The target is D-aminoacyl-tRNA deacylase from flowering plants (Mesangiospermae): MRAVVQRVLSASVEVEGRVVSAIGPGLLVLVGVHEADTDSDADYICRKVLNMRLFPNENTGKAWDQSVMQRNFEVLLVSQFTLYGILKGNKPDFHVAMPPAKAKPFYASLVEKFQRSYSADSVKDGVFGAMMKVSLVNDGPVTMQVDSPSLQGAAQSSNGDDGLLRDGEARVPKETC

The starting design is a 63-residue minibinder: SEEYTYEDEDGPLTMVQIQEKIRELKALRRQGKGSEALEQRLERLIDMFNEGWENEIRDYNHQ

The site centers on the target's stretch from Lys91 to Lys104, which runs from a charged strand through a loop into a helix, with Phe81 and the loop around Phe128 nearby. The binder lays two helices against it. Every structure here is a prediction, and every effect on binding comes from a calculation rather than an experiment. Each mutant is made from the template, meaning the best design so far, and compared with it.

## Q19R and D47E

What happens with Q19R in the binder's first helix and D47E in its second? Computed binding goes down. In the template, Gln19 hydrogen-bonds to the target's backbone at His95 and Ala97, while Asp47 forms a salt bridge with target Lys91. Longer side chains may fit these partners poorly, but the mutant cannot be placed reliably, and neither mutation can be blamed alone.

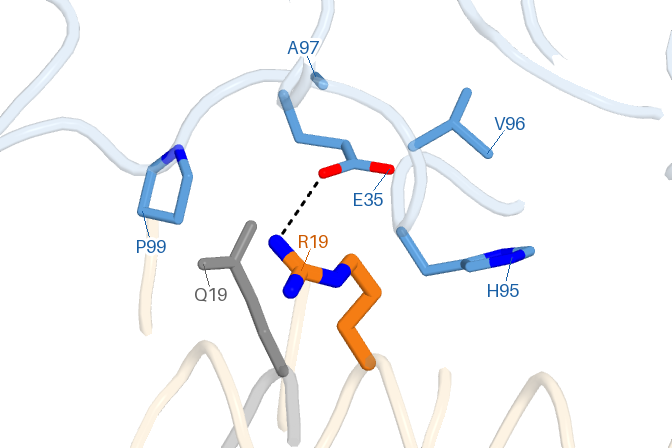
Q19R near target Glu35, His95 and Ala97, with the old side chain in gray, the new one in orange and target residues in blue. Here and below, any dashes link polar atoms that lie close in one sampled model; the discussion ignores those that don't recur across predictions.

## I57L

Does moving a side-chain branch, with I57L in the second helix, matter? Computed binding stays about level, so the template stands. The isoleucine touches target Pro100 and Gly129, and leucine keeps only Gly129, a loss that seems to cost little.

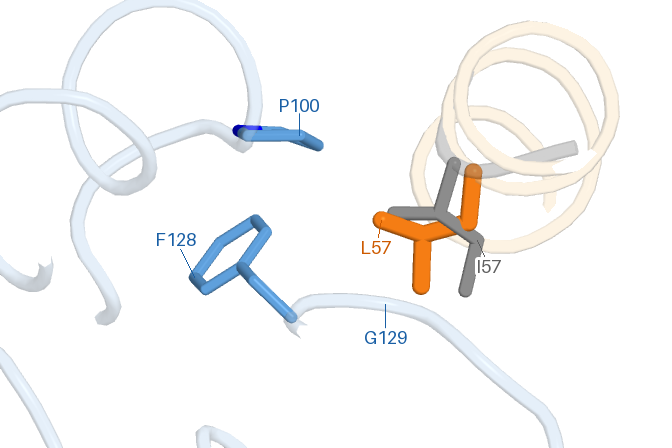
I57L beside target Pro100, Phe128 and Gly129.

## Q19H and K26S

How does the first helix take Q19H with K26S? The pair lowers computed binding. It replaces the backbone-bonding glutamine and removes binder Lys26, which pairs with target Asp93 and rests against His95. The new arrangement is uncertain. Both substitutions at position 19 accompany a drop, suggesting that glutamine's reach and amide group suit the site, though neither comes alone.

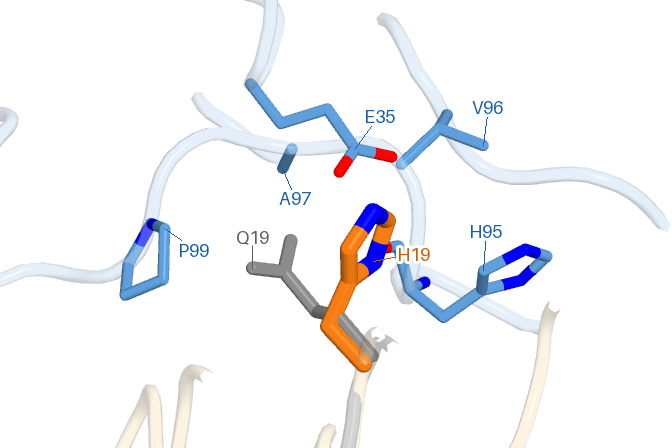
Q19H, laid onto the template's pose, near target Glu35, His95 and Ala97.

## R30F

What does an aromatic ring do in the first helix, through R30F? Computed binding hardly moves. Neither residue makes lasting contact with the target, which probably explains the indifference. Salt bridges from binder Lys26 to target Asp93 and from binder Glu39 to target Lys88 disappear without an evident penalty.

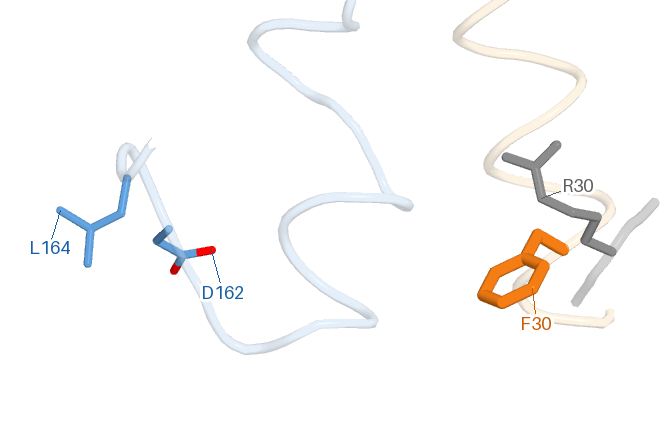
R30F with target Asp162 and Leu164.

## R29Y

And R29Y, one position earlier? There is no real change in computed binding, and the starting design remains the template. Tyrosine removes a positive charge close to target Lys88 but finds no steady partner, and binder Glu39 loses its salt bridge to that lysine. The relieved repulsion and the lost attraction may cancel.

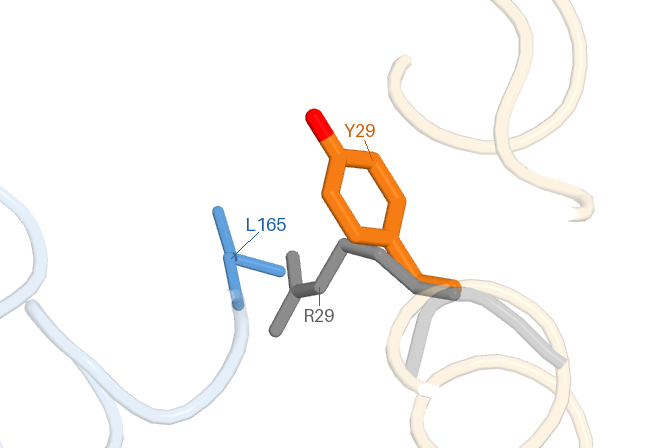
R29Y with target Leu165, the old binder laid onto the new pose.

## W53Y and Y60I

What if two aromatic residues in the second helix shrink, through W53Y and Y60I? Computed binding goes up, and this mutant becomes the template.

Like the tryptophan, binder Tyr53 sits against target Phe81, Pro99 and Pro100. It gives up Phe128 but reaches Ala97 and hydrogen-bonds to the backbone of Met98. Binder Ile60 loses the old tyrosine's bond to target Ala101, picks up Phe128, and bonds to Lys104 through its own backbone. Binder Asn61 also gains hydrogen bonds to target Lys104 and the Phe128 backbone. This combination of nonpolar packing and polar bonds plausibly outweighs some packing lost elsewhere, although the two mutations' shares cannot be separated.

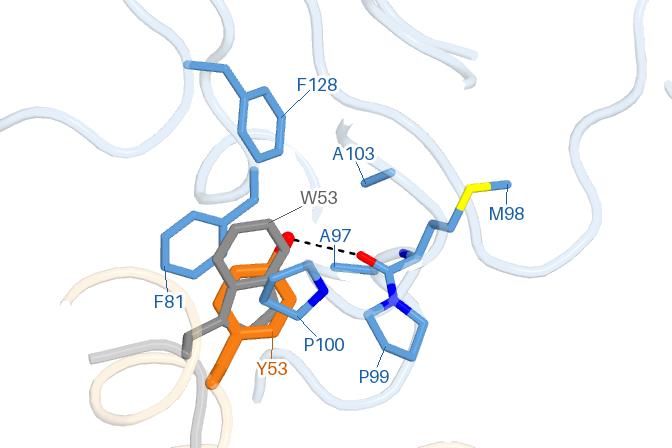
W53Y among target Phe81, Ala97, Met98, Pro99, Pro100 and Phe128.

## E56W

How does a large ring fare one turn past position 53, with E56W? It sends computed binding down. Glutamate touches target Pro100, while tryptophan spreads over Pro100, Lys104 and Phe128. Meanwhile, binder Ile57 loses target Pro100 and Phe128, and binder Ile60 loses Pro100. The ring appears to take surface that its neighbors were already covering well.

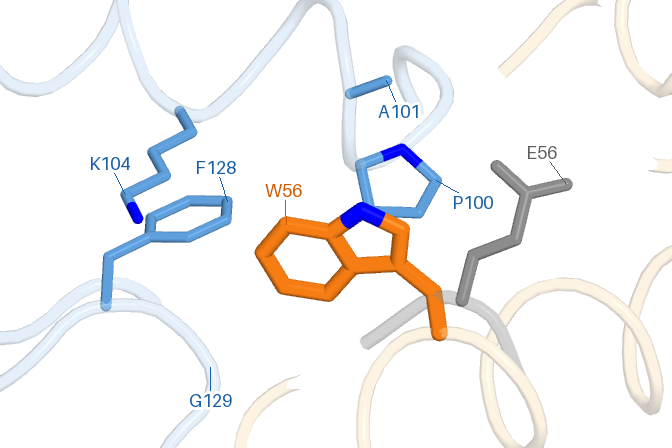
E56W beside target Pro100, Lys104 and Phe128.

## Y53N and N61D

What comes of Y53N with N61D in the second helix? Computed binding falls sharply, and the mutant has no dependable placement. Asparagine is probably too small to replace the binder's tyrosine against target Phe81 and the prolines. Aspartate, unlike binder Asn61, has no side-chain hydrogen to donate to the target's backbone. Either loss could account for the fall.

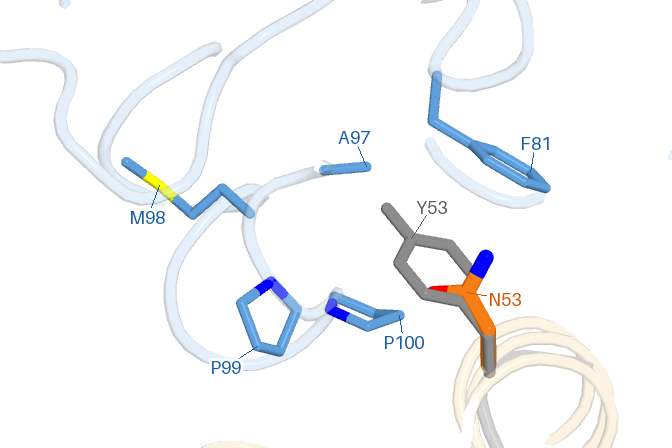
Y53N with target Phe81, Ala97, Met98 and Pro100.

## K26N and F49Y

Does K26N in the first helix, paired with F49Y in the second, shift anything? Computed binding is about the same, and neither is kept. Binder Asn26 gives up the salt bridge to target Asp93 and only grazes His95. Binder Tyr49 preserves phenylalanine's packing against target Phe94 and His95 and adds a hydrogen bond to the Ala97 backbone. The effects may offset each other, or both may be small.

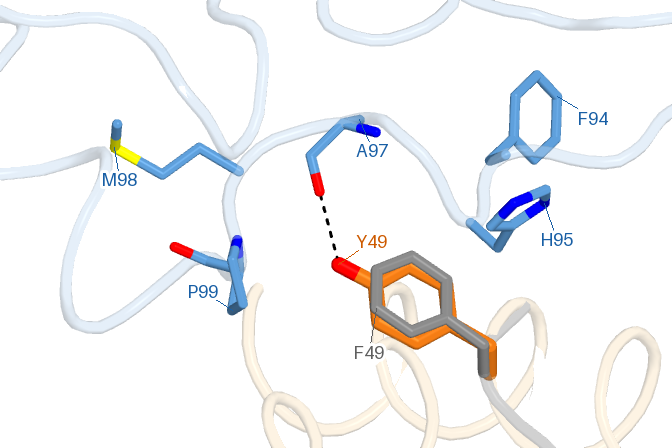
F49Y beside target Phe94, His95 and Ala97.

## I46K

What about trading a hydrophobic side chain for a charged one, with I46K in the second helix? Computed binding goes up by a wide margin, making this the new template. Isoleucine merely lies against target Asp93, offering its carboxylate no partner. Lysine keeps that contact, adds a salt bridge to it and extends along target His95, which also gains a hydrogen bond from binder Lys26. This single mutation earns the credit, probably because it matches the local charge while still supplying a carbon chain for packing.

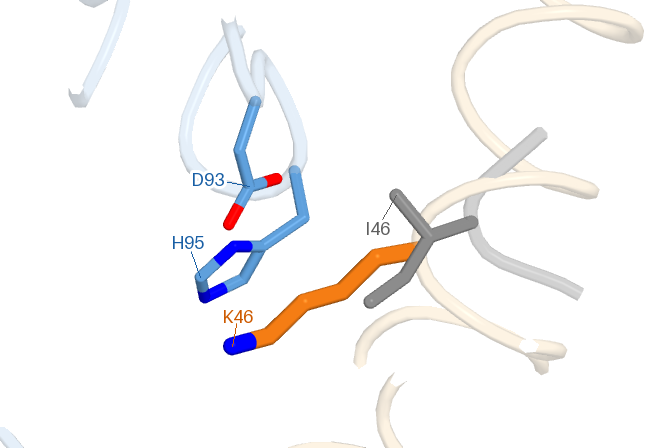
I46K next to target Asp93 and His95.

## F49Y and I57L

Do F49Y and I57L add up to anything on this template? They leave computed binding essentially unchanged and are set aside. Binder Tyr49 again bonds to the target's Ala97 backbone but loses Pro99, and binder Leu57 trades target Phe128 for Phe81. Hydrogen bonds from binder Ile60 and Asn61 to target Lys104 vanish, so the result looks like an even exchange.

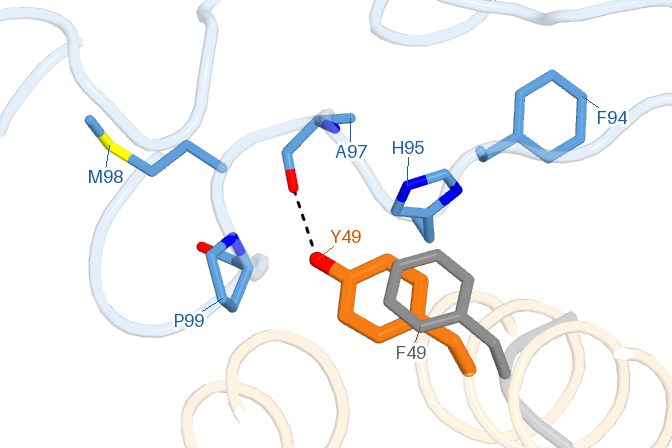
F49Y with target Phe94, His95, Ala97 and Pro99.

## I22K, E56K and I57Y

How do I22K, E56K and I57Y, spread over both helices, work together? Computed binding drops steeply. In the template, Ile22 leans on target His95, while binder Glu56 and Ile57 meet the surface around target Pro100. Added positive charge or a bulky ring could upset this packing, but with no trustworthy structure for the mutant, the cause stays open.

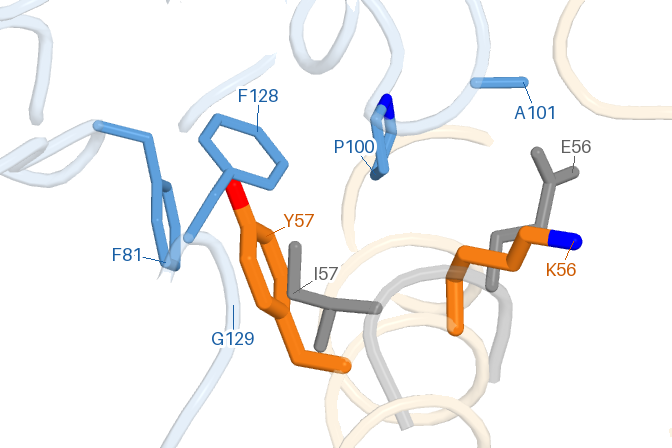
I57Y and E56K near target Phe81, Pro100 and Phe128.

## N50T, E56D and I57L

What do N50T, E56D and I57L do along the second helix? Together they raise computed binding, and all three enter the template.

Binder Asn50 bonds to the target's backbone at Pro92 and Phe94. Threonine keeps the Phe94 bond, packs against that residue and hydrogen-bonds to Asp93. Binder Asp56 still touches target Pro100, and binder Leu57 adds target Phe81 while holding Pro100, Phe128 and Gly129. Charges rearrange too: binder Lys46 loses its salt bridge to target Asp93, and both it and binder Lys26 pair with target Asp161. Since I57L makes little difference in earlier mutants, the gain may depend on the other mutations or on the combination.

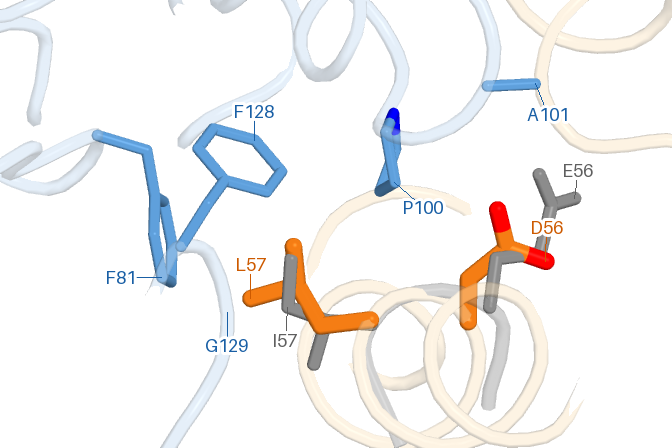
I57L and E56D beside target Phe81, Pro100, Phe128 and Gly129.

## R30N, R41K and F49Y

Is F49Y any different alongside R30N and R41K? Computed binding holds steady, and the template stays. Binder positions 30 and 41 have no stable target contact before or after. Tyrosine at 49 retains the packing on target Phe94, His95 and Pro99 and bonds to Ala97 once more. That bond may only repay the cost of taking a hydroxyl out of water.

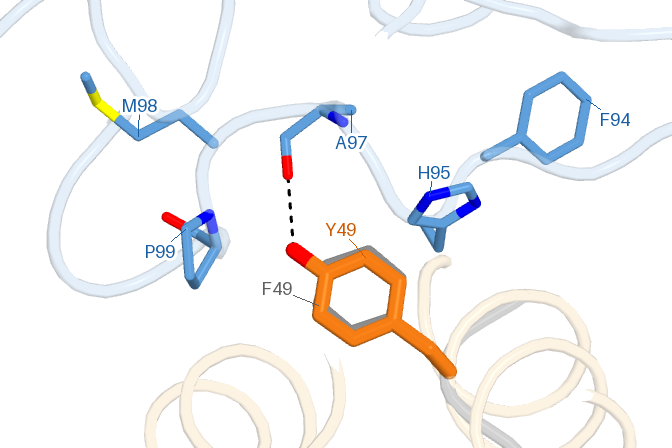
F49Y against target Phe94, His95, Ala97 and Pro99.

## R30N, F49Y and N61Q

What if R30N and F49Y come with N61Q instead? Computed binding goes neither clearly up nor down, so nothing carries forward. Binder positions 30 and 49 behave as in the previous mutant. Glutamine at 61 exchanges hydrogen bonds with target Lys104 and Phe128 for packing on Gly129 and Ala130, and binder Lys26 loses its bridge to target Asp161. This end of the helix seems to accept either neutral amide.

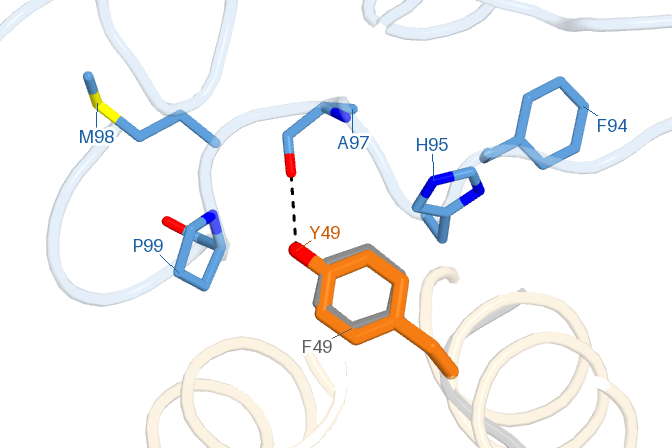
F49Y near target Phe94, His95, Ala97 and Met98.

## D47Y, L57F and I60K

How does the second helix respond to D47Y, L57F and I60K? Computed binding goes far down. Binder Tyr47 forfeits the salt bridge to target Lys91, as does binder Glu51 nearby. Binder Phe57 leaves target Phe81, Pro100 and Phe128, touching only Gly129 and Met131, and binder Lys60 keeps none of the isoleucine's packing. Losing both charge pairing and hydrophobic cover is a likely explanation, though no mutation is isolated.

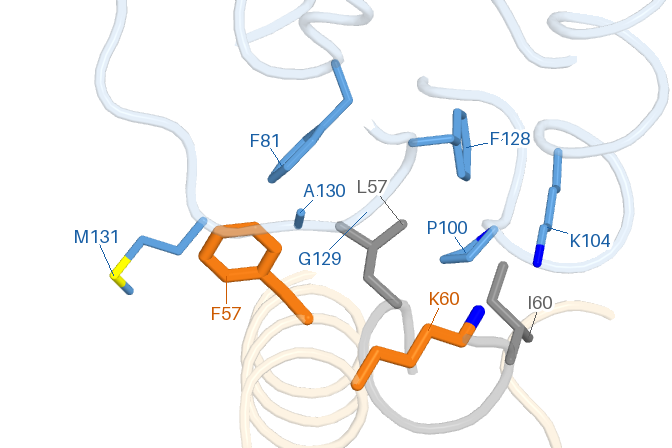
L57F and I60K with target Phe81, Pro100, Lys104, Phe128 and Met131.

## What the predictions favor

The best design carries I46K, N50T, W53Y, E56D, I57L and Y60I. Its interface is confidently predicted, and its computed binding is far above that of the start.

Its sequence is: SEEYTYEDEDGPLTMVQIQEKIRELKALRRQGKGSEALEQRLERLKDMFTEGYENDLRDINHQ

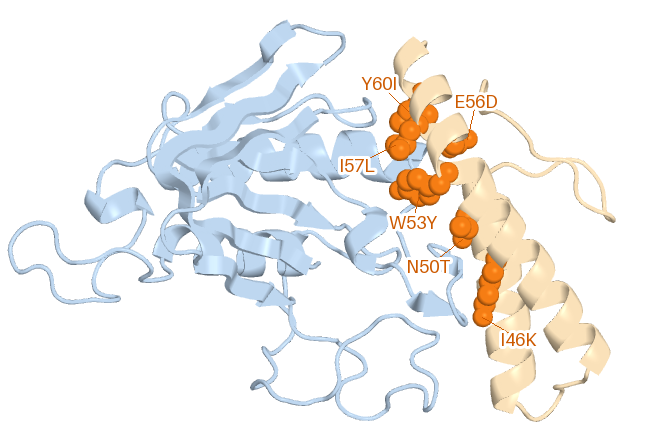
The whole final complex, with the target in pale blue, the binder in pale orange and side chains that differ from the start as orange spheres.

Over the target's Phe81, Pro100 and Phe128, the predictions favor tyrosine at binder position 53 and branched aliphatic residues at 57 and 60, flanked by a small acidic residue at 56 and a neutral amide at 61. Along the target's loop from Phe94 to Pro99, they favor backbone hydrogen bonds from binder Gln19, Thr50 and Tyr53, with packing from Ile22 and either phenylalanine or tyrosine at 49.

The target's charged residues call for complementary partners. Lysine at binder position 46, near target Asp93 and Asp161, gives the clearest predicted gain from a single mutation, and acids at binder positions 47 and 51 face target Lys91. Substitutions at 29, 30 and 41 make little difference.

The predictions argue against tryptophan at 56. With less certainty, because these mutations come in groups, they also argue against aromatic rings at 57, lysine at 22, 56 or 60, aspartate at 61, and replacing Gln19, Asp47 or the ring at 53.